Shaping a nanobody against a Simkania polyketide cyclase

A tyrosine flanked by two glutamates sits in a loop of a polyketide cyclase from Simkania, the target of this nanobody. It is the only aromatic residue in a site otherwise rich in acidic side chains. All structures and binding effects described here are inferred by computation, and none has been measured.

Target sequence: MSIFKWNSEFVVEVEMPLQRVWEYCLDFNNWAKGDKRIEYFSCDTKLDLGAQVKGKIKGRPTFVTILVTNFREYERLDTLTKAPFFKQETTFIIEEMSSEKTKLKQKVHVSSPFTLFMKGFYEKHVTTHKDLFLKGLNS

Starting nanobody: QVQLVESGGGLVQAGGSLRLSCAASGITFSRYGVAWYRQDPGKQRALVARIYISGATNYDDSVKGRFTISRDNAKNTVHLQMNSLKPEDTAVYYCNAGRPGSDEDYWGQGTQVTVSS

Computed backbone of the complex, before any changes:
């Protein structure tokens, strides 16, 4: 049957060295700023290809798991989040512009067997997370 | 006219060391990301080491702890110090200057490194 699919992308240039921007993206708690459903993210291993990042869900004994599916230090981080009836792929691409300026691109792809009535929910959710993520990066 | 010239290759016994150098003319290396690639016969070039404009470095797993990339802005050169060489390190090594997503993509002619048992 029909599959809901949604994509978003942003590109920003920040006045920060490559290393600072990279470290900010690797801290998954920065991704969850403003998401009241998640208490914290943690990872038992060093963050690298195949790492599993666990997000503690508020009020439940369960975790969401984010799998690192591509990892190229200082350049690219791809992740996959699977949940019942929900799949999200996130890509961060980082490009050095100068010693003090970095270009950051984020792509998000969401798929679900649910139909169009979920579209507005995801658009609001992703926009809110993007705004808070960028605000924290610039602080 | 942009030109990258590699030097320092040669024949060395296993366990030995070599220092590769890449000298640039026509560009200022301090404004570029610079990398060393290797090419095995019949294969595509593979990244060995990269030094970013900011000074961060990145290495292929097979060379971590043995190879060190460095930059000398005063001489407009980049170096690859190759220690504890193994026969598997035998390849043609190329210097590359550019940036991710940039149209600028400069390559040297390559220098042969041969490691004997």
């Amino acid at each position: 049957m029909s599959i809901f699919k949604w994509n978003s992308e942003f590109v920003v240039e920040v006045e920060m060295p490559l290393q600072r921007v990279w470290e900010y993206c690797l801290d998954f708690n920065n991704w969850a700023k403003g998401d009241k459903r998640i208490e914290y993210f943690s990872c038992d291993t060093k963050l690298d290809l195949g790492a599993q990042v666990k997000g503690k869900i508020k009020g439940r004994p369960t975790f969401v798991t984010i799998l690192v599916t591509n990892f190229r230090e200082y350049e690219r981080l791809d992740t996959l989040t699977k949940a019942p009836f929900f799949k999200q792929e996130t890509t961060f691409i980082i490009e050095e512009m100068s010693s003090e300026k970095t270009k950051l691109k984020q792509k998000v792809h969401v798929s679900s067997p649910f139909t169009l009535f979920m579209k507005g929910f995801y658009e609001k959710h992703v926009t809110t997370h993007k705004d808070l993520f960028l605000k924290g990066l610039n602080s | 006219q942009v030109q990258l010239v590699e030097s320092g290759g040669g024949l060395v016994q296993a366990g030995g060391s070599l220092r590769l150098s890449c000298a640039a003319s026509g560009i200022t290396f301090s404004r570029y990301g610079v990398a060393w690639y290797r090419q095995d016969p019949g294969k595509q070039r593979a990244l060995v080491a990269r030094i970013y404009i900011s000074g961060a470095t990145n290495y292929d797993d097979s060379v971590k702890g043995r190879f060190t990339i460095s930059r000398d802005n005063a001489k407009n050169t980049v170096h690859l110090q190759m220690n504890s060489l193994k026969p598997e390190d035998t390849a043609v090594y190329y210097c590359n200057a550019g940036r991710p997503g940039s149209d600028e993509d400069y390559w040297g002619q390559g220098t042969q490194v041969t490691v004997s048992s």

Residues are numbered sequentially along each chain, without an antibody numbering scheme. The nanobody's binding loops are CDR1, CDR2 and CDR3. At the outset, it has no reliable predicted placement on the target.

1. The first design swaps the binder's arginine 50 to serine in CDR2, which is expected to reduce affinity relative to the start. A long, positively charged side chain gives way to a short, neutral one. That could be a drawback near an acidic surface, but neither version is placed reliably enough for contacts to explain the result. The starting sequence remains the best design so far.

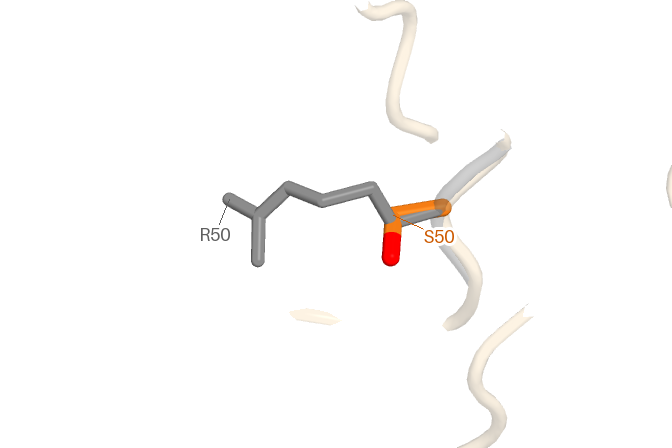
Arginine 50 to serine, with the old binder laid onto the new pose, the old side chain gray and the new one orange; target residues, blue in close-ups, are too distant to be drawn here. Here and below, any dashes link polar atoms that lie close in one sampled model; the text follows the consensus of the predictions, so the two can differ.

2. Changing alanine 56 to proline in CDR2 is expected to enhance affinity greatly. With alanine the binder has no settled position, whereas Pro56 rests against the target's Tyr74. Proline rings pair well with aromatic faces, and proline also restricts the backbone, so the gain may come from packing, a steadier loop or both. This becomes the best design so far, and Pro56 is carried forward.

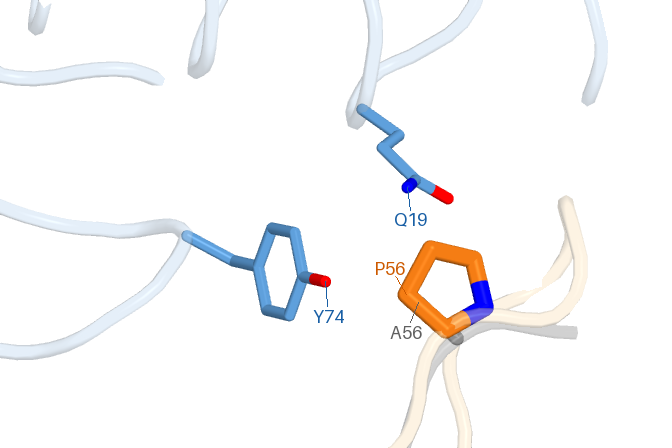
Alanine 56 to proline, with the target's Gln19 and Tyr74.

3. The swap of serine 54 to alanine, also in CDR2, is predicted to be harmful. The binder's Ser54 lies against the target's Ser99 and hydrogen bonds to its Glu96 through both backbone and side chain. Alanine keeps the backbone bond and the packing but has no hydroxyl to offer the glutamate. That loss probably outweighs a new contact between the binder's Tyr52 and the same Glu96. Ser54 stays.

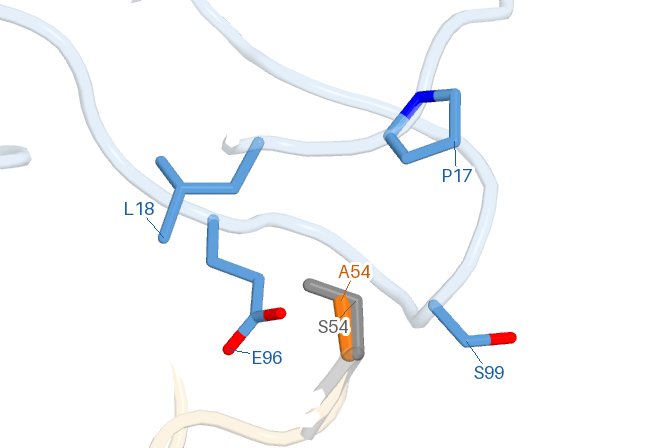
Serine 54 to alanine, beside target residues Pro17, Leu18, Glu96 and Ser99.

4. This design combines glycine 33 to isoleucine in CDR1 with serine 102 to glutamate in CDR3, and the pair is predicted to be helpful. Gly33 has no lasting contact with the target, and Ile33 only grazes the target's Glu96. Position 102 makes no stable contact in either form. Meanwhile, the binder's Tyr52 gains packing against the target's Glu96 and loses it against Glu75. These small shifts do not clearly explain the gain, and neither swap can be credited alone. Both enter the best design so far.

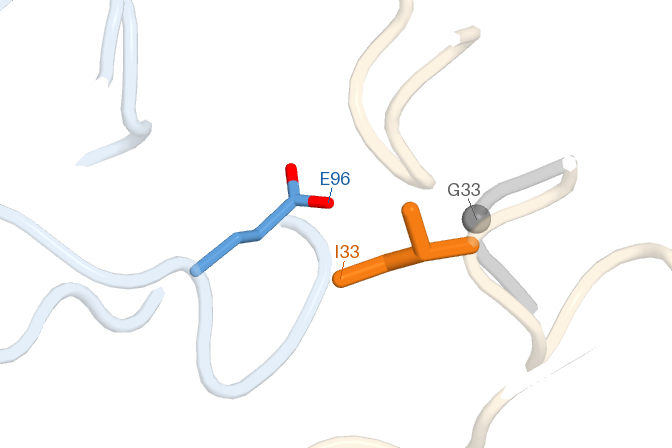
Glycine 33 to isoleucine, with the target's Glu96.

5. Two CDR2 swaps, arginine 50 to methionine and serine 54 to glutamine, are together expected to reduce affinity sharply. Beforehand, the binder's Arg50 forms a salt bridge with the target's Glu75, while Ser54 bonds to the target's Glu96. Afterwards, the binder can no longer be placed with confidence. Methionine lacks the charge for a salt bridge, and glutamine may be too long for serine's spot, but this design cannot separate the two effects. Neither swap is kept.

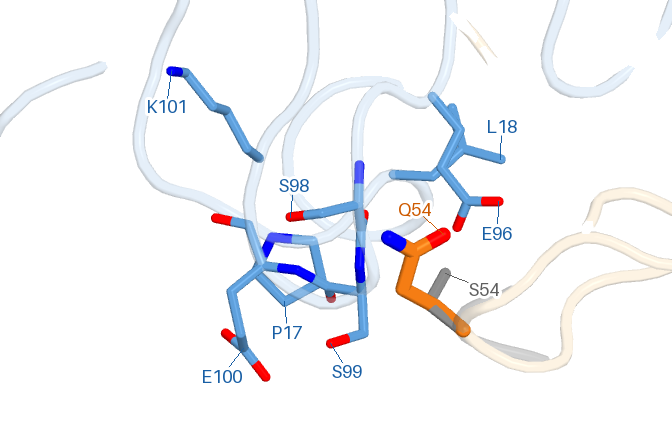
Serine 54 to glutamine, with the variant laid onto the earlier design's pose near target residues including Leu18, Glu96 and Ser99.

6. In CDR3, proline 100 to tyrosine is expected to enhance affinity. Pro100 touches the target's Glu96 and Met97. Tyr100 keeps the Met97 contact, exchanges Glu96 for Glu95 and Lys103, and hydrogen bonds to that lysine. Tyrosine plausibly suits these strand residues because its ring can lie along the nonpolar parts of long side chains while its hydroxyl meets a charged tip. Tyr100 joins Ile33, Pro56 and Glu102 in the best design so far.

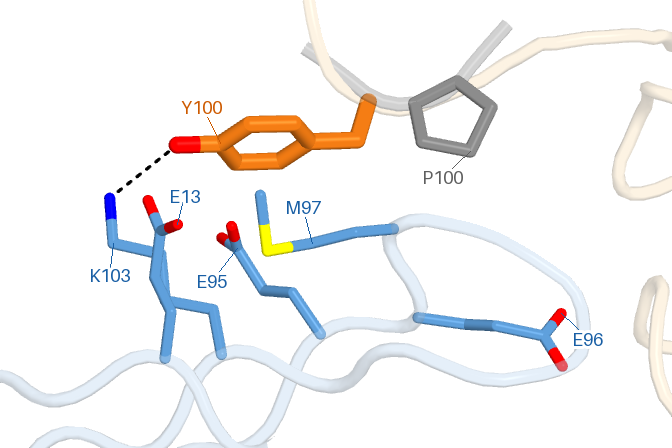
Proline 100 to tyrosine, among the target's Glu13, Glu95, Glu96, Met97 and Lys103.

7. Swapping tyrosine 52 to histidine in CDR2 is predicted to be harmful. In the best design so far, Tyr52 nestles against the target's Leu18, Tyr74, Glu75 and Glu96, and hydrogen bonds to Glu75. Histidine retains only the Leu18 and Glu96 contacts, suggesting that its smaller ring cannot span the patch. The binder's Pro56 picks up a contact with the target's Leu18, apparently too little to compensate. Tyr52 is retained.

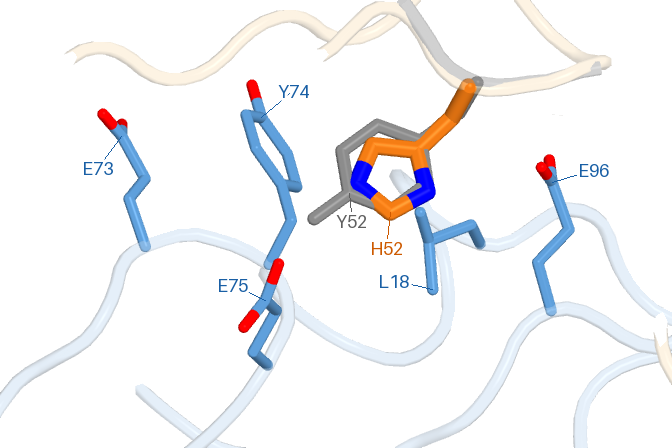
Tyrosine 52 to histidine, with the target's Leu18, Glu73, Tyr74, Glu75 and Glu96.

8. With serine 54 to tyrosine, the prediction is a large loss of affinity. Ser54 bonds to the target's Glu96 and touches its Ser99, whereas the tyrosine variant has no dependable binding position. Both side chains carry a hydroxyl, but tyrosine holds it at the far end of a bulky ring. Taken with the alanine result, this suggests that the position needs a hydrogen bond donor that is also small. The swap is dropped.

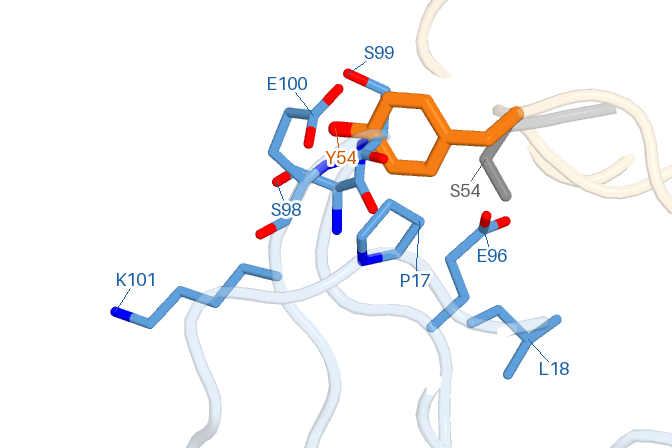
Serine 54 to tyrosine, with the variant laid onto the earlier design's pose near target residues including Pro17, Glu96 and Ser99.

9. A design with tyrosine 52 to arginine is expected to have reduced affinity. Arg52 still touches the target's Leu18 and forms a salt bridge with Glu75 in place of tyrosine's hydrogen bond. However, it gives up the packing against Tyr74, Glu75 and Glu96. Even on an acidic surface, a complementary charge seems to be worth less here than a well-fitted ring. The binder keeps Tyr52.

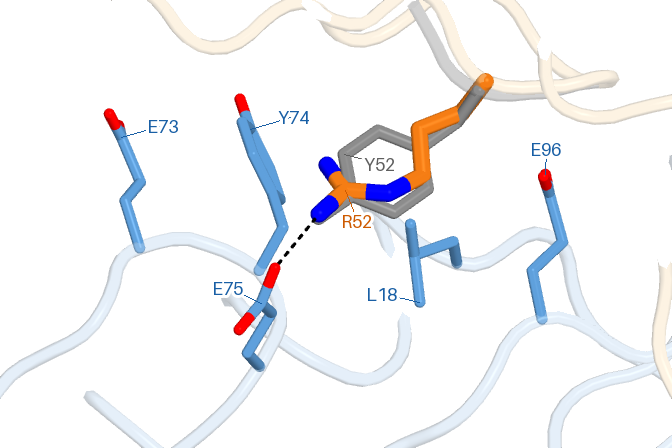
Tyrosine 52 to arginine, beside target residues Leu18, Glu73, Tyr74, Glu75 and Glu96.

10. Changing arginine 50 to glycine is predicted to be very harmful. The salt bridge to the target's Glu75 disappears, and glycine makes no persistent contact in its place. Glycine may also loosen the backbone, but loss of charge is the simplest reading, since the unfavorable designs with serine and methionine here lack it too. Arg50 remains.

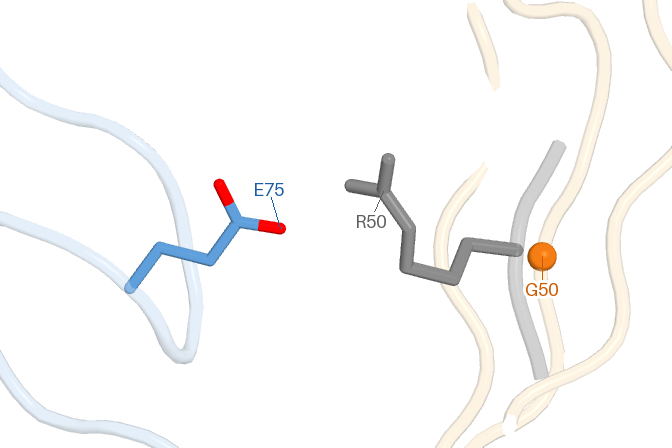
Arginine 50 to glycine, with the target's Glu75.

11. The CDR3 swap of tyrosine 100 to histidine is predicted to be harmless, leaving affinity about the same. His100 preserves the packing against the target's Glu95 and Met97. It loses tyrosine's contact and hydrogen bond with Lys103 but bonds to Glu95 instead. This part of the target appears to accept either polar ring, perhaps because it offers alternative hydrogen bond partners. With no clear gain, the best design so far keeps Tyr100.

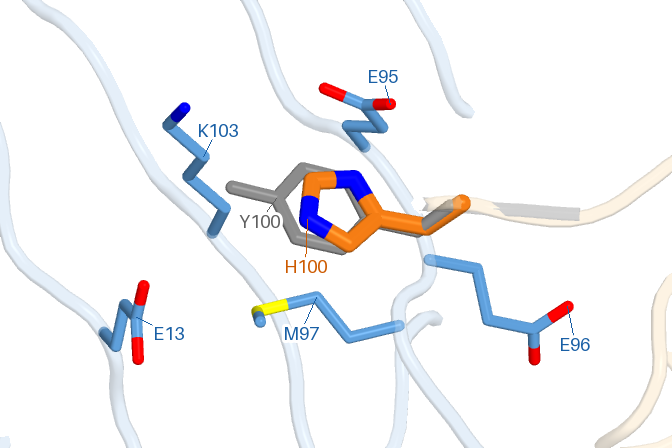
Tyrosine 100 to histidine, among the target's Glu13, Glu95, Glu96, Met97 and Lys103.

12. Turning tyrosine 52 to methionine is expected to reduce affinity. Of tyrosine's partners on the target, methionine keeps only Leu18, and the hydrogen bond to Glu75 is gone. Elsewhere, the binder's Pro56 gains packing against the target's Leu18, and the binder's Asn58 against the target's Arg72 and Glu73. A flexible, nonpolar chain seems able to serve the leucine but not to replace the ring and hydroxyl. Tyr52 is left in place.

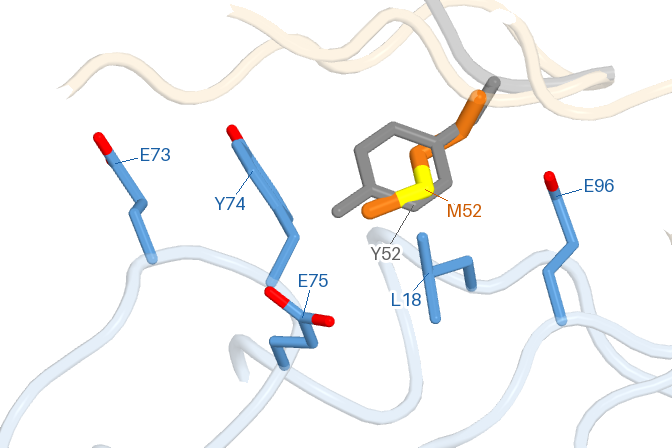
Tyrosine 52 to methionine, with the target's Leu18, Glu73, Tyr74, Glu75 and Glu96.

13. In CDR1, isoleucine 33 to valine is expected to leave affinity essentially unchanged. Both branched side chains merely brush the target's Glu96, so isoleucine's extra carbon probably adds little. The comparison does not reveal whether replacing glycine was the useful part of design 4. Ile33 is carried forward.

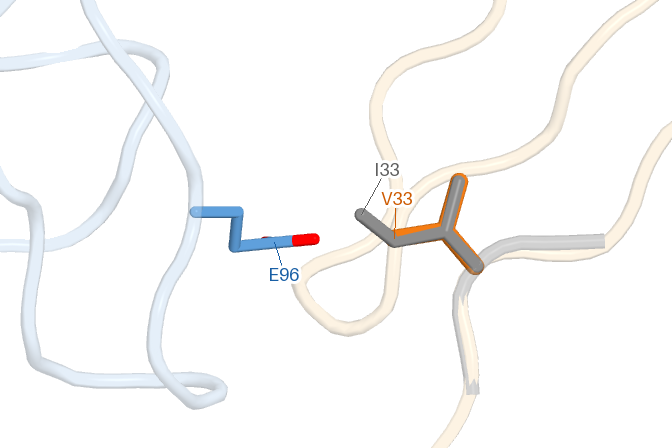
Isoleucine 33 to valine, beside the target's Glu96.

14. Swapping proline 56 to serine is predicted to be strongly harmful. Pro56 leans on the target's Tyr74, while the serine variant, like the original with alanine, has no convincing placement. Neither small residue substitutes for proline, which supports the inference that its ring or its backbone constraint helps seat CDR2. Pro56 stays.

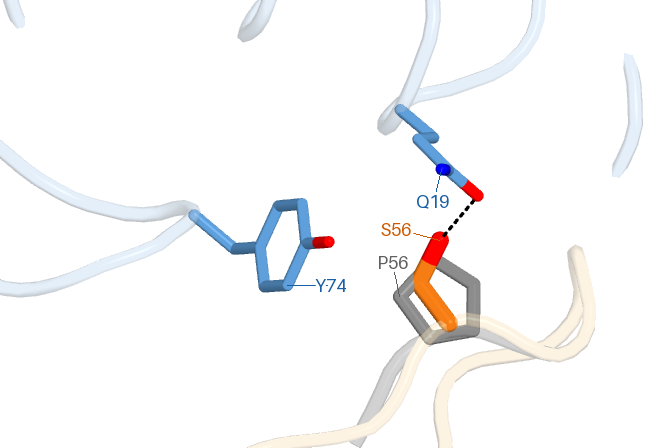
Proline 56 to serine, with target residues Gln19 and Tyr74.

15. The CDR2 swap of isoleucine 53 to phenylalanine is expected to reduce affinity greatly. Ile53 makes a backbone hydrogen bond to the target's Glu96 and fits against Glu96, Ser98 and Ser99. Phenylalanine keeps all of these and adds Met97, so the contacts do not explain the result. The larger ring might strain the fit, and touching more of the target is evidently no guarantee of a better prediction. Ile53 is retained.

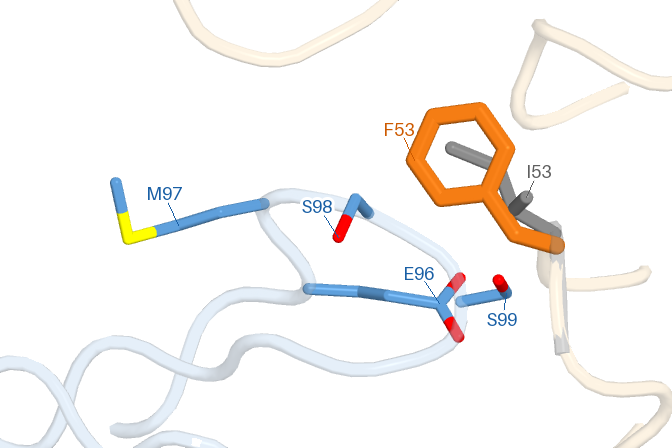
Isoleucine 53 to phenylalanine, with the target's Glu96, Met97, Ser98 and Ser99.

The best design overall is design 6, which carries glycine 33 to isoleucine, alanine 56 to proline, proline 100 to tyrosine and serine 102 to glutamate. Its interface is modelled with confidence, and it is expected to bind far better than the starting nanobody.

Final nanobody: QVQLVESGGGLVQAGGSLRLSCAASGITFSRYIVAWYRQDPGKQRALVARIYISGPTNYDDSVKGRFTISRDNAKNTVHLQMNSLKPEDTAVYYCNAGRYGEDEDYWGQGTQVTVSS

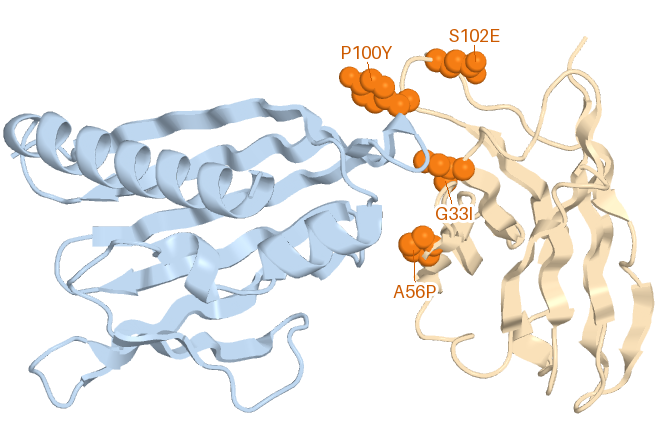
The whole final complex, with the target pale blue, the binder pale orange and the side chains that differ from the start as orange spheres.

Against this target, the predictions favor an interface carried mainly by the binder's CDR2. Position 50 calls for a positive charge, supplied by arginine, to pair with the target's Glu75. Position 52 does best with tyrosine, which bonds to that glutamate while also covering the target's Leu18, Tyr74 and Glu96. The binder's branched Ile53 and small, hydroxyl-bearing Ser54 fit beside the target's Glu96 and Ser99. Proline is favored at position 56, against the target's Tyr74. The binder's Asn58 hydrogen bonds to the backbone of the target's Glu73, though no swap tests its importance.

Outside CDR2, the predictions favor a polar ring, tyrosine or histidine, at binder position 100, over the target's Glu95 and Met97. Isoleucine and valine serve about equally at position 33, and the separate value of Glu102 is unknown. The changes they argue against are removing the charge at 50, trading the tyrosine at 52 for histidine, arginine or methionine, placing a bulky aromatic at 53 or 54, deleting the hydroxyl at 54, and giving up the proline at 56.